Nanobody design against the flagellar assembly protein FliW

Target, FliW from an unclassified Curtobacterium: MTTTALTFPTPIAGLSPLRDYTLAPVPDTDGVYALQSVDRPEIRFHILNAATHIPAYQPLPNTDDLDVFVIVTAQRGHDRLHVNLLAPIVVNRTAGTAEQVILPDPDRYPLDVPLTDLIAA

Starting nanobody, numbered sequentially along its chain: QVQLVESGGGLVQAGDSLRLSCAASGRSLGALLMGWFRQAPGKERERVASIFLFFDYTDYADSVKGRFTISRDNAKRTLYLQMNTLKPEDTAVYYCAAYKGPQNKYWGQGTQVTVSS

Here is the predicted structure of the unmutated complex.
Amino acid sequence: MTTTALTFPTPIAGLSPLRDYTLAPVPDTDGVYALQSVDRPEIRFHILNAATHIPAYQPLPNTDDLDVFVIVTAQRGHDRLHVNLLAPIVVNRTAGTAEQVILPDPDRYPLDVPLTDLIAA
Amino acid sequence: QVQLVESGGGLVQAGDSLRLSCAASGRSLGALLMGWFRQAPGKERERVASIFLFFDYTDYADSVKGRFTISRDNAKRTLYLQMNTLKPEDTAVYYCAAYKGPQNKYWGQGTQVTVSS
């Protein structure tokens, strides 16, 4: 996959008015991407393709033409890598658009989950 | 695909140190996560230490925190486990593992570590 331009018709929560981003694969990884604002390049997230890494995570209906990503939260002093299951990024590659969807059930889809708990075997 | 070969196991005394190596060979590494697991006789295999390769985030079982250190050498495509202050309860077969996805999990054949009192 190559770098793709994406537009968020509704800005990501807390990041208004930023709408234009690039989605770039992280080299030497499968399913890890950088999402970076065009207008404010210091605003940059790492996101994981859920179908690639957390296939049991299927919180949305009718995703046949969509890619669902979860945001990786990597903070200093935190001893484990976490992901946000509550507010996935949904990408329509054909349209070049994306949306952050806030799910209605935080008990089922927590905001801050250790990634090893989801993929440990 | 990916082949993992562990080395460095052996018989040591309690309090000793030992360094395990895991050589990765094969096509592509693009692994999200690598780690060390161990299995003692009559027990289930347990995670010892893991590292998210791109993020450089490590995670350790409580029983080894402060004593074991996971690391890697990208140029040699080698994962290491430095085991300090070894205890008899660390006796197990140690396995190297690589995870690229739910259907792309790879395991080595294991290396025996025996810690006598």
């Amino acid at each position: 996959m190559t770098t793709t331009a994406l537009t968020f018709p509704t800005p990501i929560a807390g990041l208004s008015p930023l709408r234009d981003y690039t989605l770039a694969p992280v080299p030497d990884t499968d399913g890890v991407y950088a999402l970076q604002s065009v207008d404010r390049p210091e605003i940059r997230f790492h996101i994981l393709n859920a179908a690639t890494h957390i296939p049991a995570y299927q919180p949305l209906p009718n995703t046949d033409d969509l890619d669902v990503f979860v945001i990786v939260t990597a903070q200093r002093g935190h001893d484990r890598l976490h992901v946000n299951l509550l507010a996935p990024i949904v990408v329509n590659r054909t349209a070049g658009t994306a949306e952050q969807v806030i799910l209605p059930d935080p008990d089922r889809y927590p905001l801050d989950v250790p990634l090893t708990d989801l993929i440990a075997a | 695909q990916v082949q993992l070969v562990e080395s460095g196991g052996g018989l040591v005394q309690a309090g000793d140190s030992l360094r395990l190596s895991c050589a990765a060979s094969g096509r592509s590494l693009g692994a999200l996560l690598m780690g060390w697991f161990r299995q003692a006789p009559g027990k289930e295999r347990e995670r010892v230490a893991s590292i998210f390769l791109f993020f450089d985030y490590t995670d350790y079982a409580d029983s080894v925190k402060g004593r074991f250190t996971i690391s890697r050498d990208n140029a040699k495509r080698t994962l290491y486990l430095q085991m300090n202050t070894l205890k008899p309860e660390d006796t197990a077969v140690y396995y190297c593992a690589a995870y690229k996805g739910p259907q792309n999990k790879y395991w080595g054949q294991g290396t025996q570590v025996t810690v006598s009192s």

All structures and shifts in binding described here were computed, not measured.

Candidate 1. L29S replaced a CDR1 leucine that had no consistent contact with the target. The candidate ranked higher and became the parent sequence. Ser29 grazed target Asp28, and binder Asp59 gained packing against target Thr116. A small polar residue probably suited this acidic neighborhood better than an unpartnered hydrophobic one.

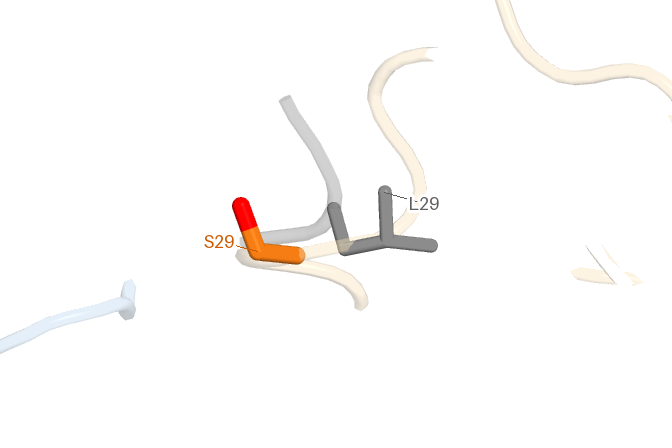
L29S, with the old side chain gray and the new one orange; target residues, blue in these close-ups, are too distant to appear. Dashes in these pictures mark polar contacts in a single prediction; the text goes by what most predictions agree on, which may be fewer bonds.

Candidate 2. F55Y and G101A were made together. In CDR2, Phe55 had packed against target Val32, His46, Leu48, Val72 and Leu81, while Gly101 in CDR3 brushed target Thr52. The pair ranked far lower, and no reliable binding arrangement emerged. Burying a hydroxyl in that largely hydrophobic pocket may have been costly, but neither change was tested alone.

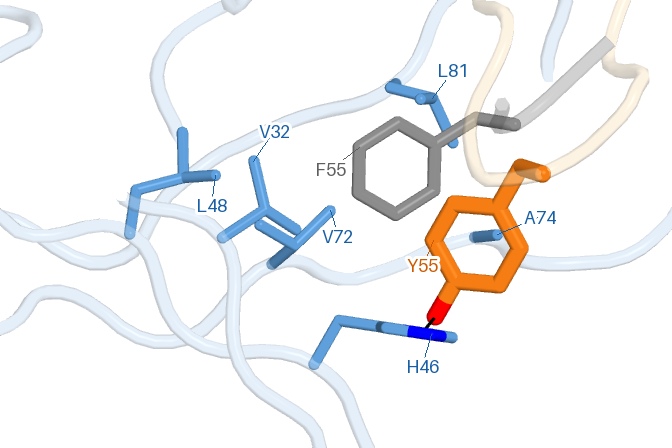
F55Y among target Val32, His46, Leu48, Val72, Ala74 and Leu81.

Candidate 3. G101S and P102R altered CDR3, where Gly101 had skimmed target Thr52 and Pro102 had rested on target Pro55. The combination was computed to be favorable, and both changes were kept. Ser101 lightly touched target Asp30, Thr52 and His53, and Arg102 remained against Pro55. Binder Tyr99 gained a hydrogen bond to His53, though binder Phe54 lost target Thr29 and Val32. The loop may have settled better, through either change or both.

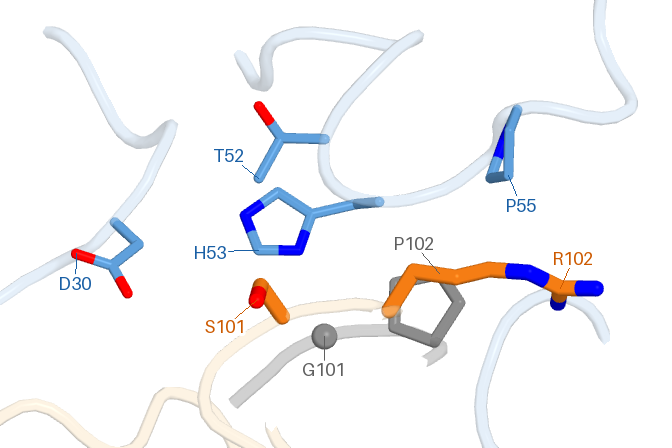
G101S and P102R beside target Asp30, Thr52, His53 and Pro55.

Candidate 4. F54I changed the CDR2 ring that lay against target Val26 and His46. The model found this candidate much less likely to bind and could not place it with confidence. Isoleucine is also hydrophobic, so the flat shape or reach of phenylalanine probably mattered.

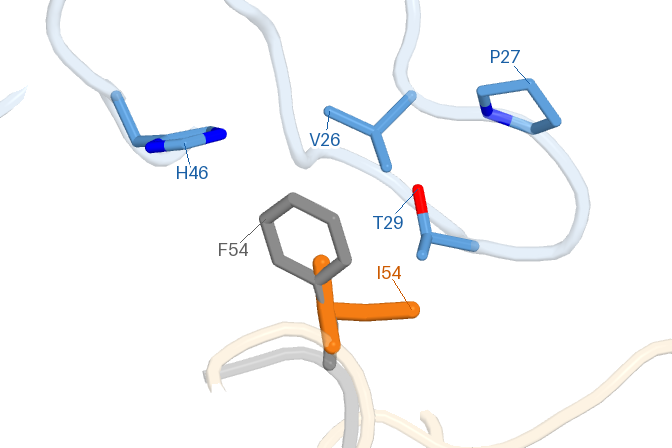
F54I near target Val26, Pro27, Thr29 and His46.

Candidate 5. F55G removed the side chain that sat among target Val32, His46, Val72 and Leu81. It was predicted to bind worse. Gly55 made no lasting contact, binder Phe52 lost target Ile119, and binder Tyr57 lost target Arg80. Emptying the pocket apparently loosened the neighboring packing too.

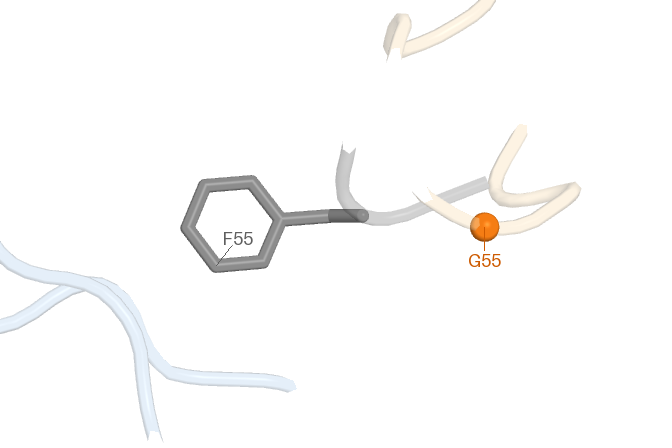
F55G, with the old binder overlaid on the new pose and no target residue near enough to draw.

Candidate 6. S29V and Y99K were combined. Ser29 had grazed target Asp28, and Tyr99 in CDR3 had hydrogen-bonded to target His53 and packed on Ile119. The pair was computed to be strongly unfavorable, leaving no dependable pose. Lysine may have been a poor substitute for a ring beside Ile119, although Val29 could also have been responsible.

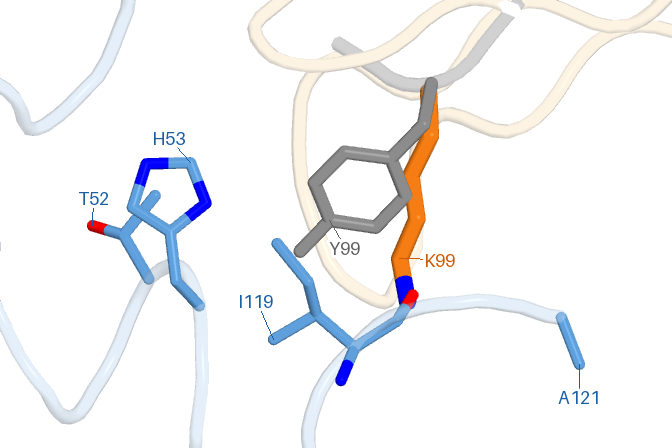
Y99K near target Thr52, His53, Ile119 and Ala121.

Candidate 7. S101H enlarged a residue in light contact with target Asp30, Thr52 and His53. The ranking was essentially unchanged, so the parent sequence stayed. His101 packed on Asp30 and Thr52, and binder Lys105 bonded to the backbone of target Ala120, but binder Arg102 traded target Pro55 for Thr52. Gains and losses seemed to cancel.

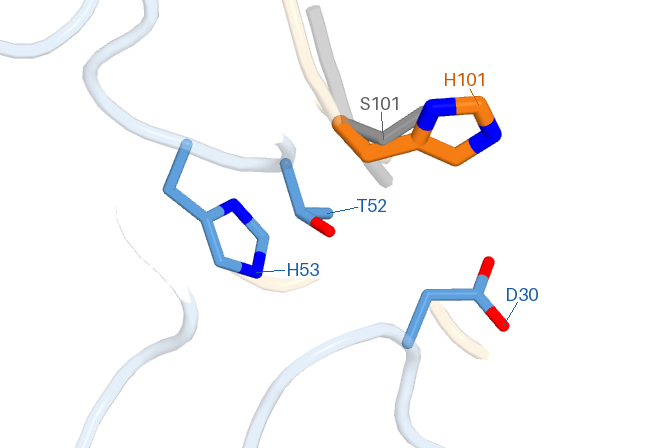
S101H beside target Asp30, Thr52 and His53.

Candidate 8. K100R exchanged a CDR3 lysine that only brushed target Asp30 and His53. It was predicted to stabilize the complex and entered the parent sequence. Arg100 formed a salt bridge with Asp30, and its backbone hydrogen-bonded to His53. Binder Leu32 gained target Leu48 and Ile119, while binder Asp59 lost target Thr116. With the charge unchanged, arginine's broader, longer-reaching head probably engaged the carboxylate better.

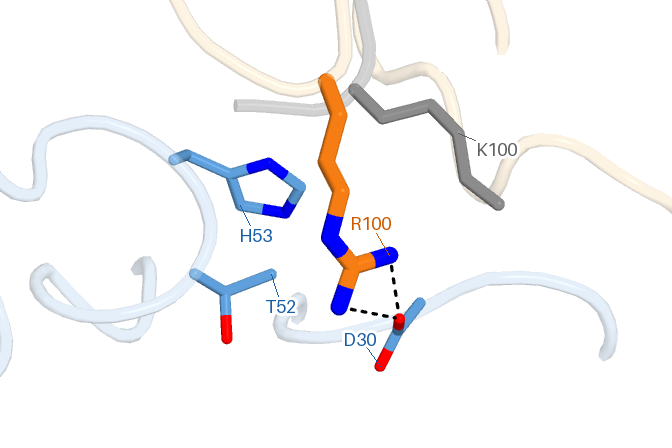
K100R near target Asp30, Thr52 and His53, with the old binder overlaid on the new pose.

Candidate 9. G30T and D59V changed CDR1 and CDR2. Binder Gly30 had skimmed target Asp30 and His53, and Asp59 had formed a salt bridge with target Arg80. The candidate ranked much lower. The pose moved, with Thr30 packing on target Asp28 and Val59 just reaching target Thr116. Losing the salt bridge was a plausible cause, but so was restricting the loop at Gly30.

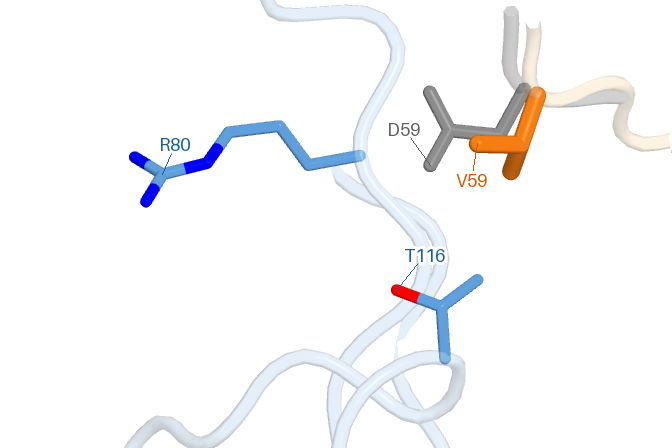
D59V near target Arg80 and Thr116.

Candidate 10. Y57T shortened a CDR2 residue that spanned target Ala74, Asp79, Arg80 and Leu81. The result was computed to be about neutral and was not adopted. Thr57 still packed on Arg80 and Leu81, which may have sufficed in this parent sequence.

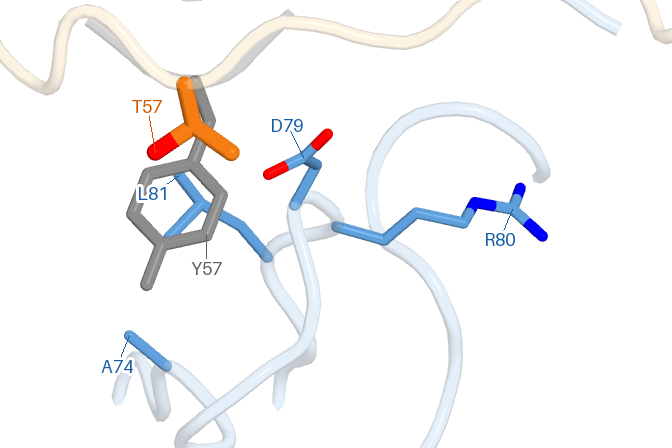
Y57T beside target Ala74, Asp79, Arg80 and Leu81.

Candidate 11. S101Y replaced the serine that now lay against target His53 and Pro55. Predicted binding was far worse. Tyr101 packed on target Asp30 and Thr52 instead, binder Leu32 lost target Leu48 and Ile119, and binder Tyr99 lost target Ala120. Histidine had been tolerated earlier, so tyrosine's greater length, or the arrival of Arg100 next door, may have caused crowding.

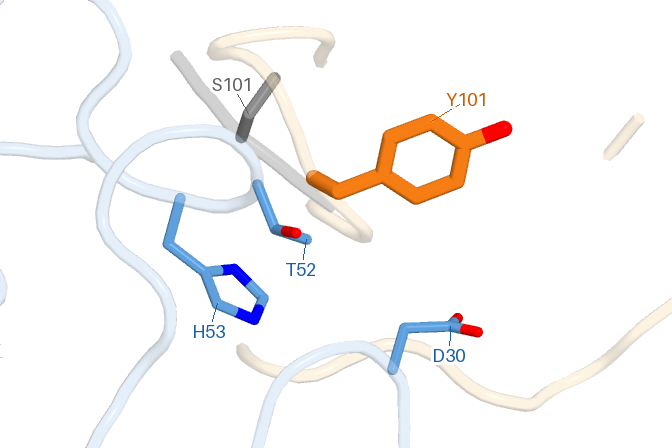
S101Y near target Asp30, Thr52 and His53, with the old binder overlaid on the new pose.

Candidate 12. F55S put serine in place of the ring contacting target Val32, His46, Leu48, Val72 and Leu81. It was predicted to destabilize the complex severely, and the binder's placement became uncertain. Taken with the glycine and tyrosine candidates, this suggested that the pocket needed both bulk and a nonpolar surface.

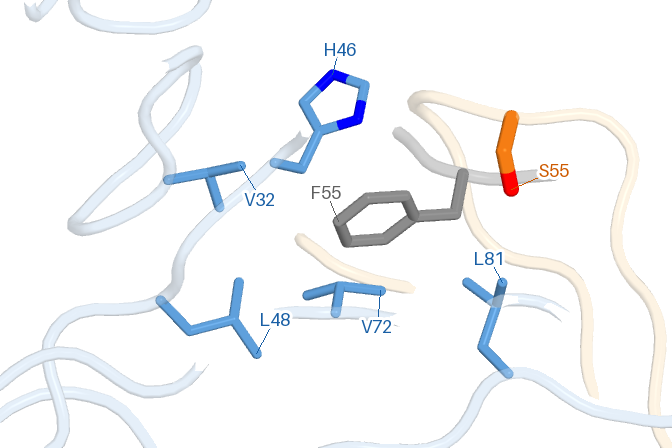
F55S among target Val32, His46, Leu48, Val72 and Leu81.

Candidate 13. Y57W and D59Q altered the tyrosine lying on target Ala74, Asp79, Arg80 and Leu81 and the aspartate paired with Arg80. Together they ranked far lower. Trp57 kept the packing and added a hydrogen bond to the Asp79 backbone, while Gln59 touched Arg80 without a salt bridge. As in candidate 9, the missing charge was suspect, although the accompanying change could not be excluded.

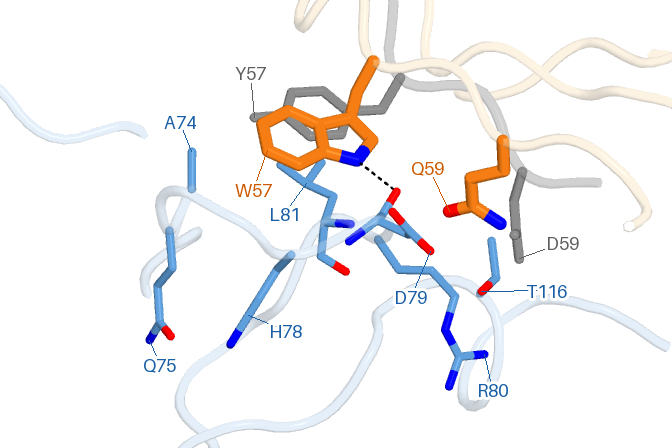
Y57W and D59Q near target Ala74, Gln75, His78, Asp79, Arg80, Leu81 and Thr116.

Candidate 14. Y99H changed the ring then resting on target Ile119 and Ala120. By the model, the candidate was more likely to bind, and it became the parent sequence. His99 kept Ile119 and hydrogen-bonded to target His53. The pose shifted: binder Arg27 formed a salt bridge and Ser29 a hydrogen bond with target Asp28, and framework Phe37 reached target Ala121. Binder Leu32 lost target Leu48 and Ile119, but framework Arg47 was no longer close to the like charge of target Arg80. The smaller ring probably allowed this reseating.

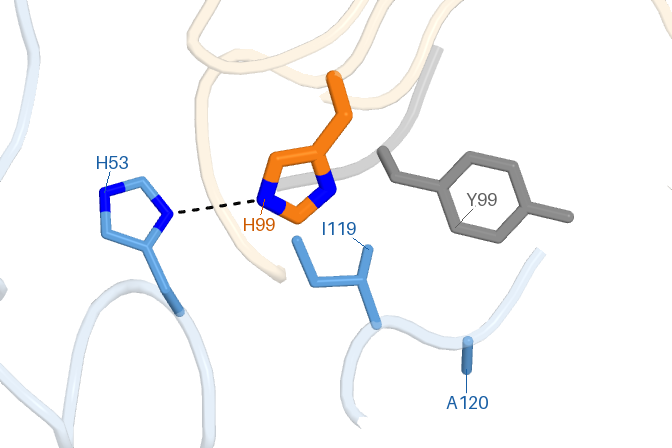
Y99H beside target His53, Ile119 and Ala120.

Candidate 15. R102G removed a side chain packed on target Thr52 and Pro55, at a position whose backbone also bonded to Thr52. It ranked lower. The backbone bond survived, but the packing disappeared, as did the links from binder Arg27 and Ser29 to target Asp28. The arginine likely helped hold the pose.

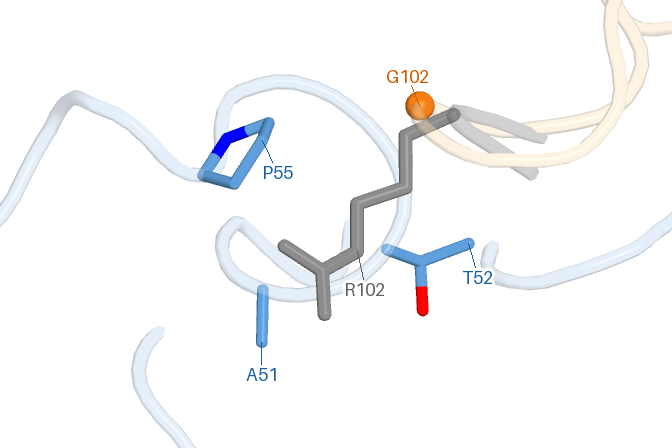
R102G near target Ala51, Thr52 and Pro55.

Candidate 16. L33I swapped a CDR1 leucine, seated against target Thr116 and Ile119, for its isomer. The change was computed to be highly unfavorable. Ile33 made only glancing contact with those residues, and binder Arg27 and Arg100 lost their links to target Asp28. Branching closer to the backbone apparently spoiled a close fit.

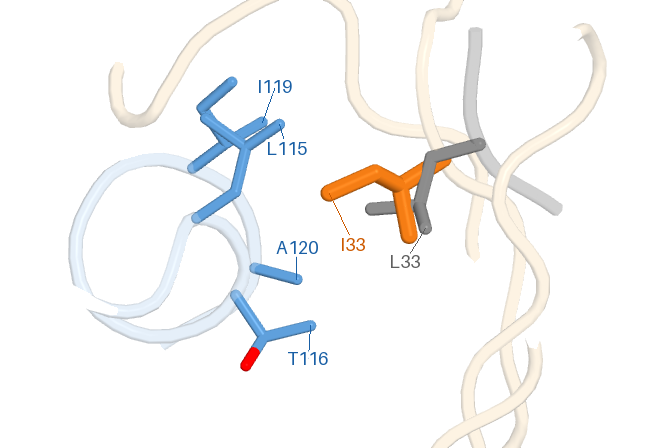
L33I near target Leu115, Thr116, Ile119 and Ala120.

Candidate 17. S28T added a methyl group to a CDR1 residue with no persistent target contact. The candidate was predicted to bind worse. Thr28 also stayed clear of the target, yet binder Ser29 and Arg100 lost their hydrogen bonds to target Asp28. Direct contacts offered no explanation; the loop's shape may have changed.

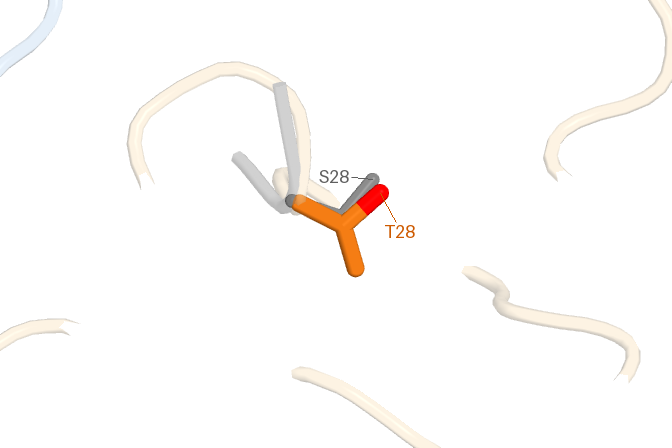
S28T, with no target residue near enough to draw.

Candidate 18. S101D and R102K were paired. Ser101 had lightly touched target Asp30, Thr52 and His53, and Arg102 had packed on target Thr52 and Pro55. They were predicted to destabilize the complex. Asp101 sat near the like charge of Asp30, Lys102 kept Pro55 and the backbone bond but not the Thr52 packing, and the binder's links to target Asp28 were lost. Repulsion was a likely contributor, though its effect was not isolated.

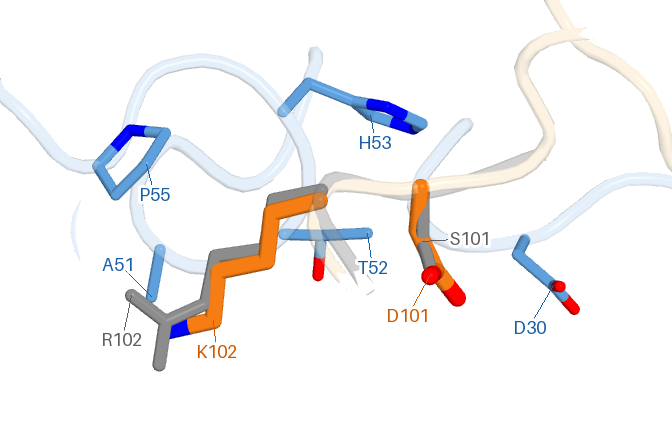
S101D and R102K near target Asp30, Ala51, Thr52, His53 and Pro55.

Candidate 19. Y57T was tried again, now alongside His99, with Tyr57 still covering target Ala74, Asp79, Arg80 and Leu81. This time it ranked lower. Thr57 merely brushed Asp79 and Leu81, and binder Ser29 and Arg100 lost their hydrogen bonds to target Asp28. Unlike in candidate 10, threonine did not hold Arg80, suggesting that the shifted pose needed tyrosine's reach.

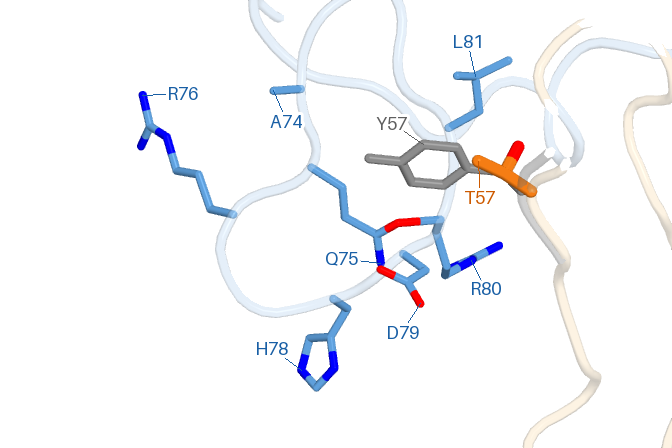
Y57T near target Ala74, Gln75, Arg76, His78, Asp79, Arg80 and Leu81.

Candidate 14 was the best overall, carrying L29S, Y99H, K100R, G101S and P102R. It ranked far above the starting nanobody, with a confidently predicted interface.

Final sequence: QVQLVESGGGLVQAGDSLRLSCAASGRSSGALLMGWFRQAPGKERERVASIFLFFDYTDYADSVKGRFTISRDNAKRTLYLQMNTLKPEDTAVYYCAAHRSRQNKYWGQGTQVTVSS

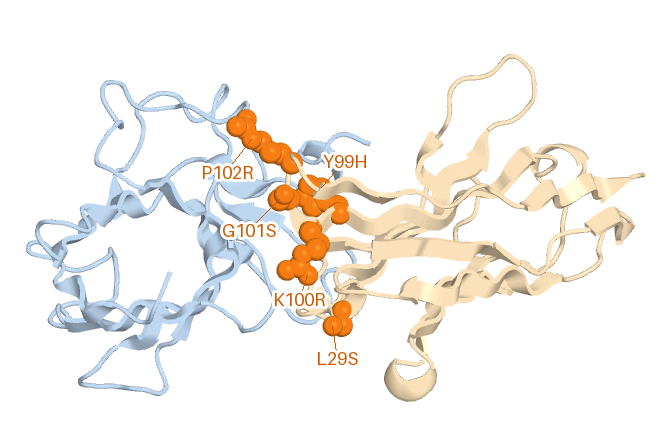
The final complex, with the target pale blue, the binder pale orange and the changed side chains as orange spheres.

The predictions favored an aromatic CDR2 core: Phe55 in the pocket formed by target Val32, His46, Leu48, Val72 and Leu81, Phe54 against target Val26 and His46, and, depending on the pose, Tyr57 across target Ala74, Asp79, Arg80 and Leu81. Binder Leu33 and Phe52 covered the surface around target Thr116, and the compact His99 ring joined target His53 and Ile119.

Around this core, the model preferred complementary polar groups: binder Arg27, Ser29 and Arg100 facing target Asp28 and Asp30, and binder Asp59 facing target Arg80. It also favored a small neutral residue at binder position 101 and arginine at 102, against target Thr52 and Pro55. It disfavored shrinking Phe55 or making it polar, beta-branched replacements at binder positions 28, 33 and 54, and tyrosine at 101. On the weaker evidence of paired changes, it also argued against neutralizing Asp59, placing lysine at 99, or bringing a negative charge near target Asp30.